Mutating a nanobody against an arylsulfate sulfotransferase-like protein

The target was an arylsulfate sulfotransferase-like protein from Alphaproteobacteria, possibly a single domain of it.

Target sequence: MSLVKRSLTLKGHRTSLALEPEFWQVLDETARSRKASLASVVDAIDGERPPEQALSSAVRVWVIRTLRRAART

Starting nanobody (VHH), numbered sequentially along the chain: EVQLVESGGGTVQPGGSLRLSCEVSGTTIILFTPGWDRQAPGKQRELVATINIIGEINYADSVKGRFAISRDKDKNTVYLEMNNLKPEDTAVYYCDVGRYDFRTGKYDHSWGQGTQVTVSS

Structure prediction before any mutation:
């Protein structure tokens, strides 16, 4: 298993998040393209997810769904 | 709640240039993907340009090489630079922001009231 763990501060709390490198690449590129911190991107996802969905699951779903957005038809 | 205000439209002669702006305000827009649509009278709304979440840009074939989408350093303003304008570019231009909605499983769009661009010979 190639999970990579990173520690992030979200709303003043340290959180550990483990994701496959491919998801970290997208989050890092999102942060870079928005000129924002990685923590800000993850914090935004954390605030949007339903409480019953684990943060790692919400991040993975968000990455896939946002990258697979087709042009509007 | 997201609010979008388009500006920069007007009347220009063929070959002219305009720069459209979209100010996005309200909630944090860090997860939103910006774009521009247009609708000419009697036609369906069409996608003009988008920037995806990792910064990749797509254009409609009809505007490639003439239009450029960008977002500024402060991340709350989106631009469309329009060069070498043609009469067929005449339309209302809408700023479009999309985001994934975890509750519905759908990608939602918000857009403003639009700004008129008229290219008259």
């Amino acid at each position: 298993m190639s999970l990579v763990k990173r520690s992030l501060t979200l709303k003043g709390h340290r959180t550990s998040l483990a994701l496959e490198p491919e998801f970290w690449q997208v989050l890092d590129e999102t942060a870079r393209s928005r000129k924002a911190s990685l923590a800000s991107v993850v914090d935004a996802i954390d605030g949007e997810r339903p409480p019953e969905q684990a943060l790692s699951s919400a991040v993975r779903v968000w990455v896939i769904r946002t990258l697979r957005r087709a042009a509007r038809t | 709640e997201v609010q979008l205000v388009e500006s920069g439209g007007g009347t220009v002669q063929p070959g002219g240039s305009l720069r459209l702006s979209c100010e996005v305000s309200g909630t944090t827009i860090i997860l939103f993907t910006p774009g521009w649509d247009r609708q000419a009278p009697g036609k369906q709304r069409e996608l003009v340009a988008t920037i995806n979440i990792i910064g990749e840009i797509n254009y409609a074939d009809s505007v490639k090489g003439r239009f450029a989408i960008s977002r500024d350093k402060d991340k709350n303003t989106v631009y469309l630079e329009m060069n070498n304008l043609k009469p067929e570019d005449t339309a209302v231009y809408y700023c479009d922001v999309g985001r994934y909605d975890f509750r519905t499983g759908k990608y939602d769009h918000s857009w403003g009231q639009g700004t008129q661009v008229t290219v008259s010979s």

All structures and binding effects described here were predicted by computation, and none was measured in a laboratory.

Round 1. The mutation Y107→K, in the binder's CDR3, gave a large predicted loss against the starting design, which served as the first reference. The tyrosine had rested against R69, on a target helix, whereas the lysine variant could not be placed on the target with confidence. Lysine removed an aromatic surface and put a positive charge beside an arginine, so both poorer packing and repulsion were plausible causes. The reference was unchanged.

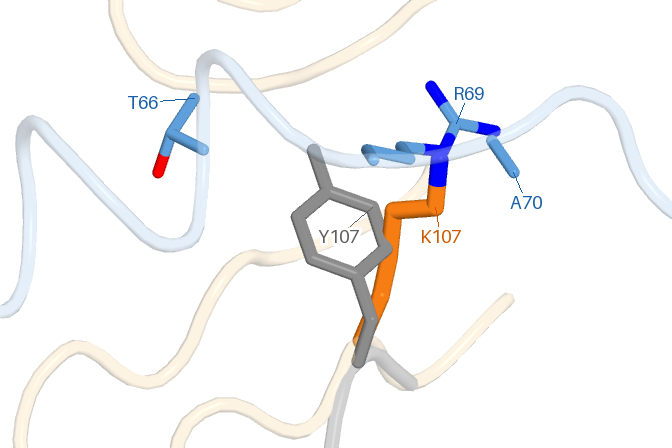
Y107→K overlaid on the reference pose near target T66, R69 and A70, with the old side chain in gray, the new one in orange and target residues in blue. The close-ups each come from a single predicted structure, whose polar contacts are dashed; the text counts only contacts that most of the models share.

Round 2. With L31→F in CDR1, the modelled interaction became much weaker. The binder's leucine had nestled against target A44, I45 and W62, a nonpolar patch formed by two helices, and no reliable binding pose emerged for the variant. Phenylalanine is also hydrophobic, but its ring is larger and more rigid, which suggested that the patch selected for shape as well as greasiness. L31 stayed.

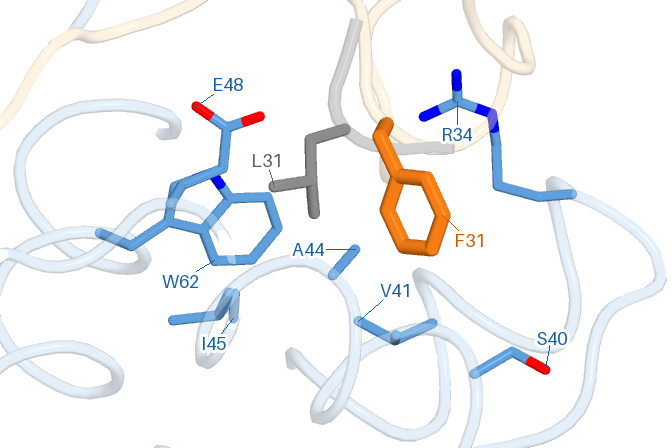
L31→F superimposed on the reference pose, with target A44, I45 and W62 among the residues drawn.

Round 3. Three mutations were made together: I30→E and T33→W in CDR1, and R103→D in CDR3. The result was a large predicted loss. Binder I30 had made a backbone hydrogen bond to target R34 and leaned on R34, A36, S40 and V41. Binder T33 had hydrogen-bonded to target R69, while R103 had no consistent contact. The variant's position was too uncertain to read new contacts from it. Glutamate may have been costly to bury against alanine and valine, and tryptophan may have been too bulky to replace a small hydrogen-bonding residue, but the effects could not be separated. All three were dropped.

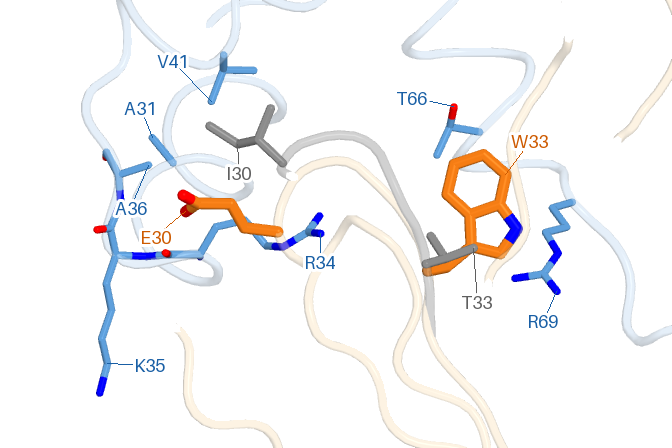
I30→E and T33→W laid over the reference pose, with target R34, A36, V41 and R69.

Round 4. R99→L, in CDR3, weakened the modelled interaction sharply. The binder's arginine had formed a salt bridge with E48, at the end of a target helix, and the leucine variant found no dependable pose. Leucine has neither a charge nor a side-chain hydrogen-bond donor to offer a carboxylate, so loss of this pairing was the likely cause. The reference kept R99.

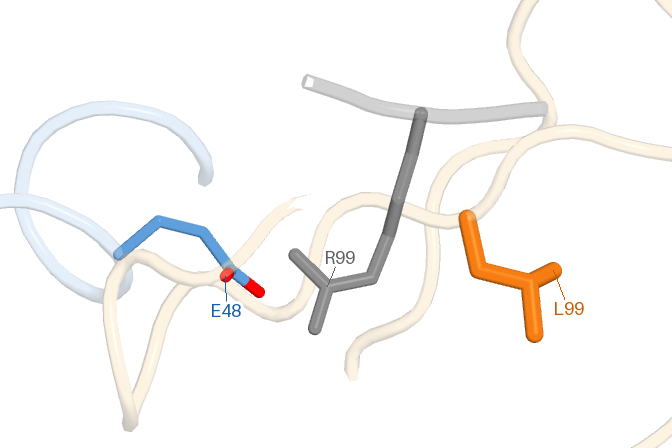
R99→L overlaid on the reference pose beside target E48.

Round 5. A large predicted loss followed the CDR3 mutation D96→R. The binder's aspartate had been paired in a salt bridge with R72, in the target's C-terminal tail. After the charge reversal, the model could not settle on a complex. An attraction had presumably become a repulsion between two arginines, with a longer side chain to accommodate as well. D96 was retained.

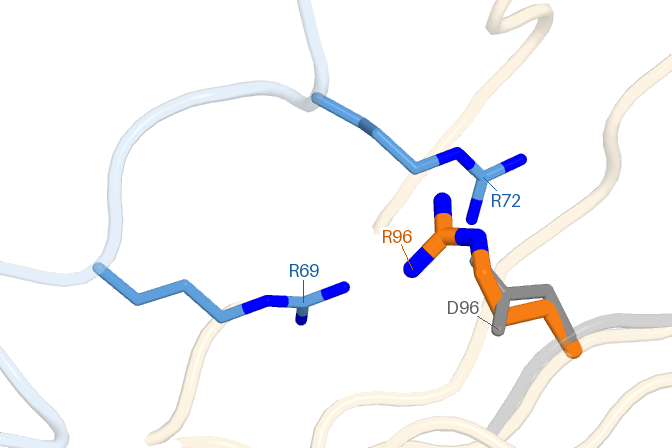
D96→R shown on the reference pose with target R69 and R72.

Round 6. When I30→Y was introduced in CDR1, the modelled interaction again became far weaker. The binder's isoleucine had fitted against target R34, A36, S40 and V41, where a short loop joins two helices, and the tyrosine variant lacked a trustworthy pose. Tyrosine can in principle make the same backbone hydrogen bond to R34, so the side chain was the likelier problem. Its long, flat ring and hydroxyl probably did not suit a space occupied by a compact aliphatic group. The starting design remained the reference.

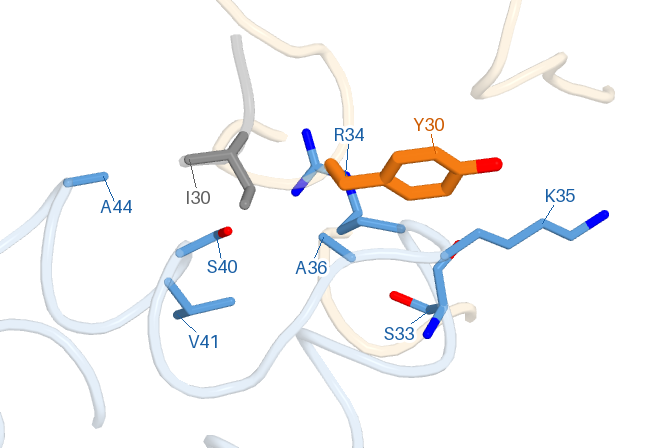
I30→Y superimposed on the reference pose among target R34, A36, S40 and V41.

Round 7. This round combined F32→I in CDR1, I53→G in CDR2 and Y107→E in CDR3, and produced a predicted gain. Where binder Y107 had simply rested on target R69, E107 formed salt bridges with both R65 and R69. These arginines lie one turn apart on a helix, a spacing that lets one carboxylate reach both. Binder I53 had lain against target T30, W62, T66 and L67, with a backbone hydrogen bond to S33. G53 gave up those contacts and bonded through its backbone to target R34 instead. Meanwhile, binder F32 had made a backbone hydrogen bond to R34, but I32 only grazed that residue.

Other contacts shifted too. Binder T27 gained a hydrogen bond to target E48, binder L31 came up against E48, and binder T33 against target R69. Binder L47 lost its contact with target A71, and binder I54 its packing with target E29 and L67. The new salt bridges were an appealing explanation, but this round alone could not assign the gain to any one mutation. All three entered the new reference.

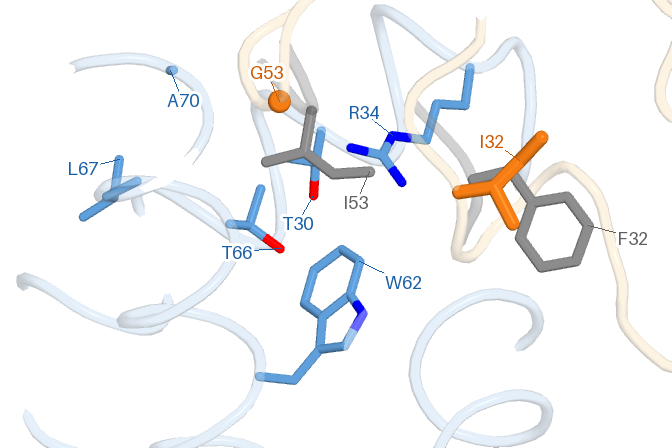
I53→G and F32→I, with target T30, R34, W62, T66 and L67.

Round 8. The modelled interaction grew stronger with N52→S in CDR2. In the reference, the binder's asparagine had touched target A70, whereas the serine made no lasting contact with the target. The contacts therefore did not explain the gain. A smaller side chain might have eased crowding or helped the loop settle, but this was conjecture. S52 was carried forward into the reference.

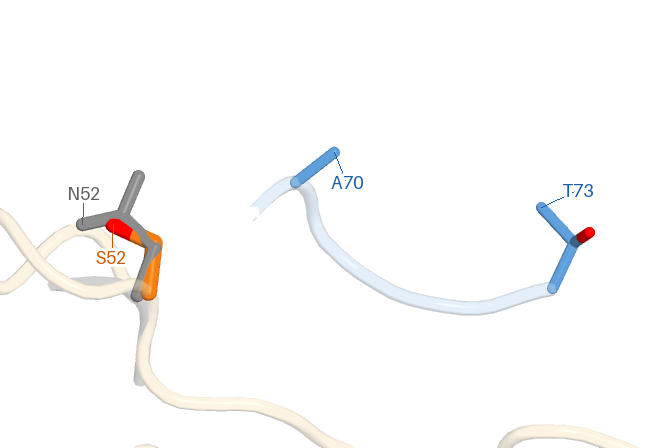
N52→S near target A70 and T73.

Round 9. I30→Q, in CDR1, brought a large predicted loss. In this reference, binder I30 held its backbone hydrogen bond to target R34 and sat against A36 and V41. The glutamine variant could not be docked convincingly. Its polar amide would have to shed water to lie against those nonpolar side chains, probably with little in return. Together with the tyrosine result, this pointed to a preference for a compact hydrocarbon side chain. I30 remained.

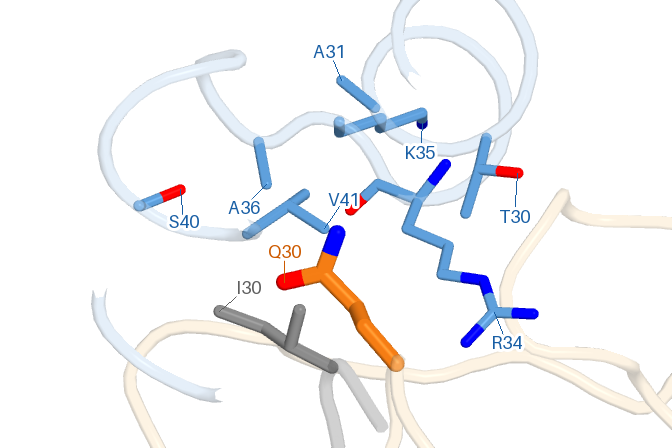
I30→Q laid over the reference pose, with target R34, A36 and V41.

Round 10. The CDR1 mutation I30→L was joined by R99→Y and E107→Y in CDR3, and the modelled interaction was much weaker. In the reference, binder I30 had contacted target R34, A36 and V41, binder R99 had paired with target E48, and binder E107 had lain along target R65 while forming salt bridges with R65 and R69. No credible pose was obtained for the variant. The two tyrosines removed charges from three salt bridges, which could have been enough to account for the loss. Whether leucine alone could stand in for I30 thus remained unknown. None of the mutations was kept.

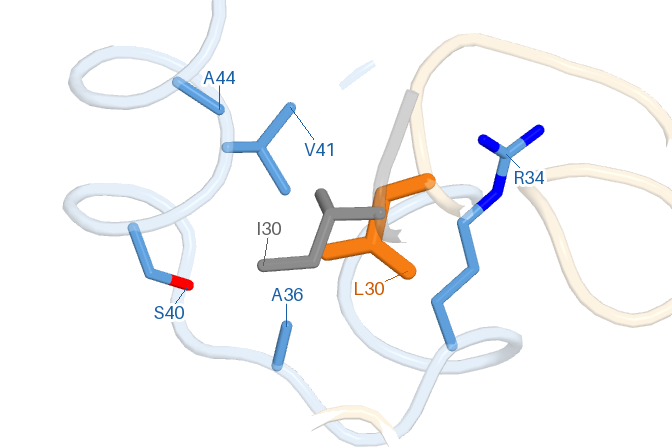
I30→L on the reference pose, next to target R34, A36, S40 and V41.

Round 11. Together, T28→S and L31→F in CDR1 and R99→P in CDR3 caused a large predicted loss. Binder T28 had only brushed target A44 and E48, but binder L31 had been seated against A44, I45, E48 and W62, and binder R99 had supplied the salt bridge to E48. The variant's placement was unreliable. L31→F and removal of the R99 charge had each been damaging alone, and proline could also have distorted the loop backbone. Little could therefore be inferred about T28→S, and the reference stood.

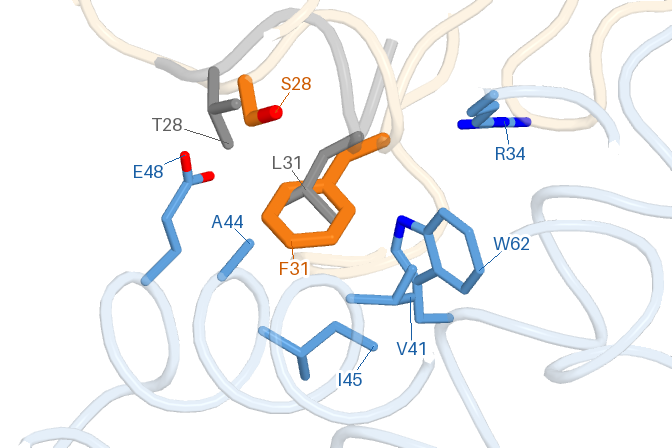
L31→F and T28→S overlaid on the reference pose, with target A44, I45, E48 and W62.

Round 12. I54→L, in CDR2, yielded a predicted gain. The binder's isoleucine had made only glancing contact with L67, on a target helix, whereas the leucine packed against it. The two side chains are isomers, but leucine branches one carbon farther from the backbone. That geometry probably brought its methyl groups within better reach of the target's leucine. The L54 variant became the reference.

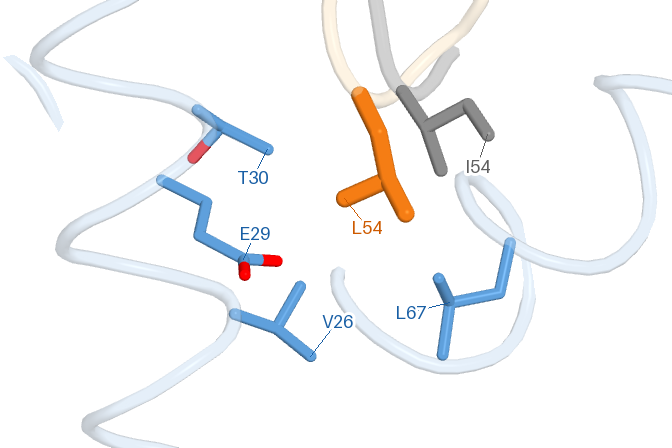
I54→L with target V26, E29, T30 and L67.

Round 13. The CDR1 mutation I30→Q was tried again, now alongside L54, and the modelled interaction weakened greatly. Binder I30 had still been hydrogen-bonded through its backbone to target R34 and in contact with A36 and V41. As in round 9, the glutamine variant had no well-defined pose. Better packing in CDR2 apparently could not offset a polar residue at this nonpolar site, and I30 was kept.

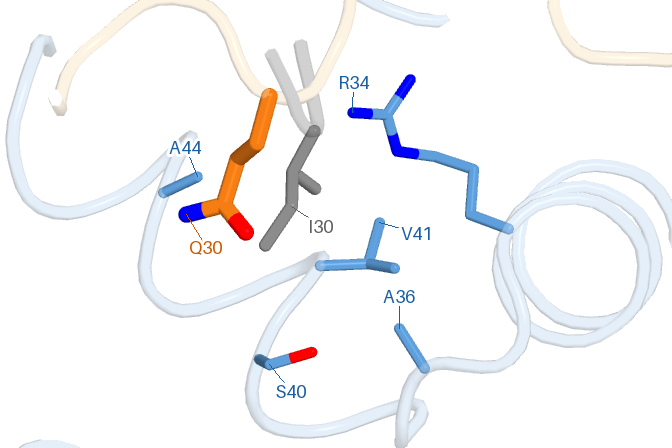
I30→Q beside target R34, A36, S40, V41 and A44.

Round 14. F102→L, in CDR3, gave a predicted loss, though a milder one than the earlier losses. The binder's phenylalanine had spanned target I45, E48, R49, P50, A58 and W62, a pocket built from two helices and the loop between them. Leucine kept I45, E48 and W62 but no longer reached the other three. Binder Y100 gained a contact with target W62, while binder L31 lost its contact with target I45 and binder G105 its backbone hydrogen bond to target R65. The smaller side chain seemed to leave the pocket underfilled, so the exchange between leucine and phenylalanine was unfavorable here in the direction opposite to that at binder position 31. F102 stayed.

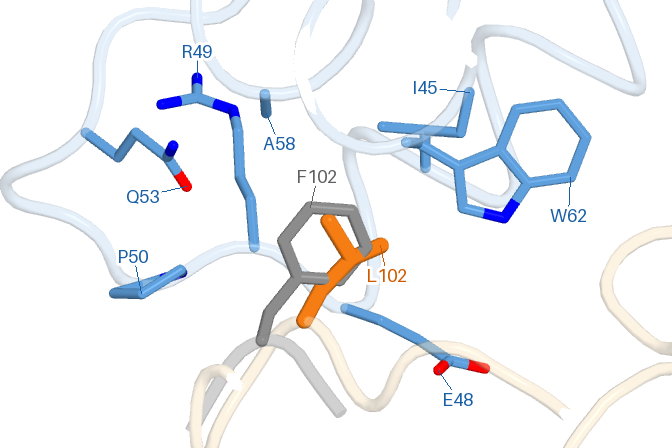
F102→L among target I45, E48, R49, P50, A58 and W62.

Round 15. G53→I restored the original CDR2 residue and made the modelled interaction far weaker. Like the glycine, the isoleucine formed a backbone hydrogen bond to target R34, and it added packing against target W62 and T66. Binder I32 also gained a backbone hydrogen bond to R34, binder R71 a hydrogen bond to target S33, and binder E107 closer contact with target R69. These added contacts did not explain the loss. Glycine may have allowed a backbone conformation or close approach that a branched residue hindered. The reversal showed that G53 mattered to the prediction in this background, and it was retained.

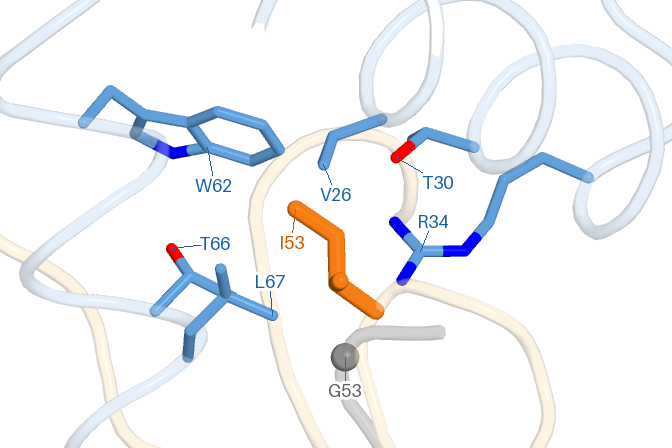
G53→I with target T30, R34, W62, T66 and L67.

Round 16. A large predicted loss came with L54→H in CDR2. The binder's leucine had rested on target L67, and the histidine variant could not be positioned with any certainty. A flat, polar imidazole was probably a poor partner for that aliphatic side chain, in keeping with the nonpolar contact seen in round 12. The reference kept L54.

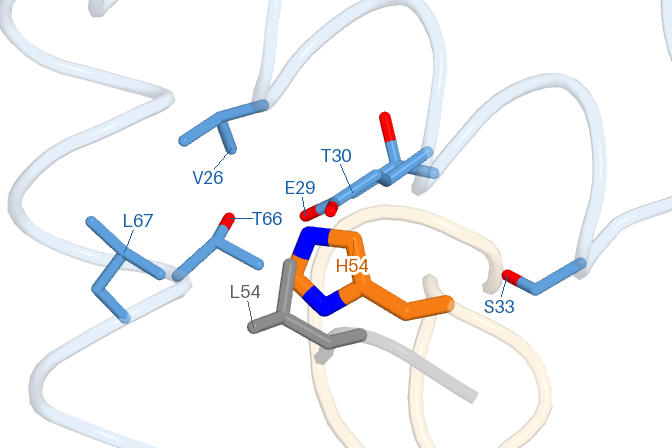
L54→H superimposed on the reference pose, with target V26, E29, T30 and L67.

The best design overall was the reference established in round 12, carrying F32→I, N52→S, I53→G, I54→L and Y107→E. It showed a large predicted gain over the start, although its interface was modelled with only moderate confidence.

Final sequence: EVQLVESGGGTVQPGGSLRLSCEVSGTTIILITPGWDRQAPGKQRELVATISGLGEINYADSVKGRFAISRDKDKNTVYLEMNNLKPEDTAVYYCDVGRYDFRTGKEDHSWGQGTQVTVSS

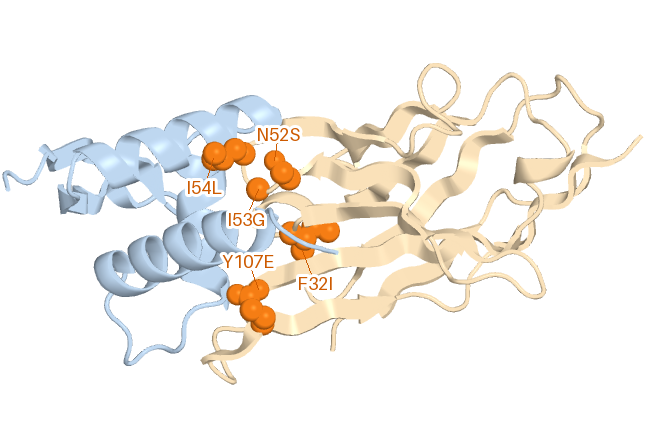
The whole final complex, with the target in pale blue, the binder in pale orange and the side chains that differ from the start as orange spheres.

For this target, the predictions favored nonpolar side chains matched in shape to each site: binder I30 against target A36 and V41, binder L31 against target A44, I45 and W62, binder L54 against target L67, and the larger ring of binder F102 in the pocket running from target I45 to W62. They also favored complementary charges, with binder R99 facing target E48, binder D96 facing target R72, and binder E107 facing target R65 and R69, although E107 was never tested alone. In CDR2 they preferred small residues, S52 and G53, with the backbones of G53 and I30 hydrogen-bonding to target R34.

The changes to avoid, by the same predictions, were polar or aromatic residues at binder positions 30 and 54, a ring at 31, a smaller side chain at 102, isoleucine in place of G53, loss of the positive charge at 99, and a positive charge at 96 or 107.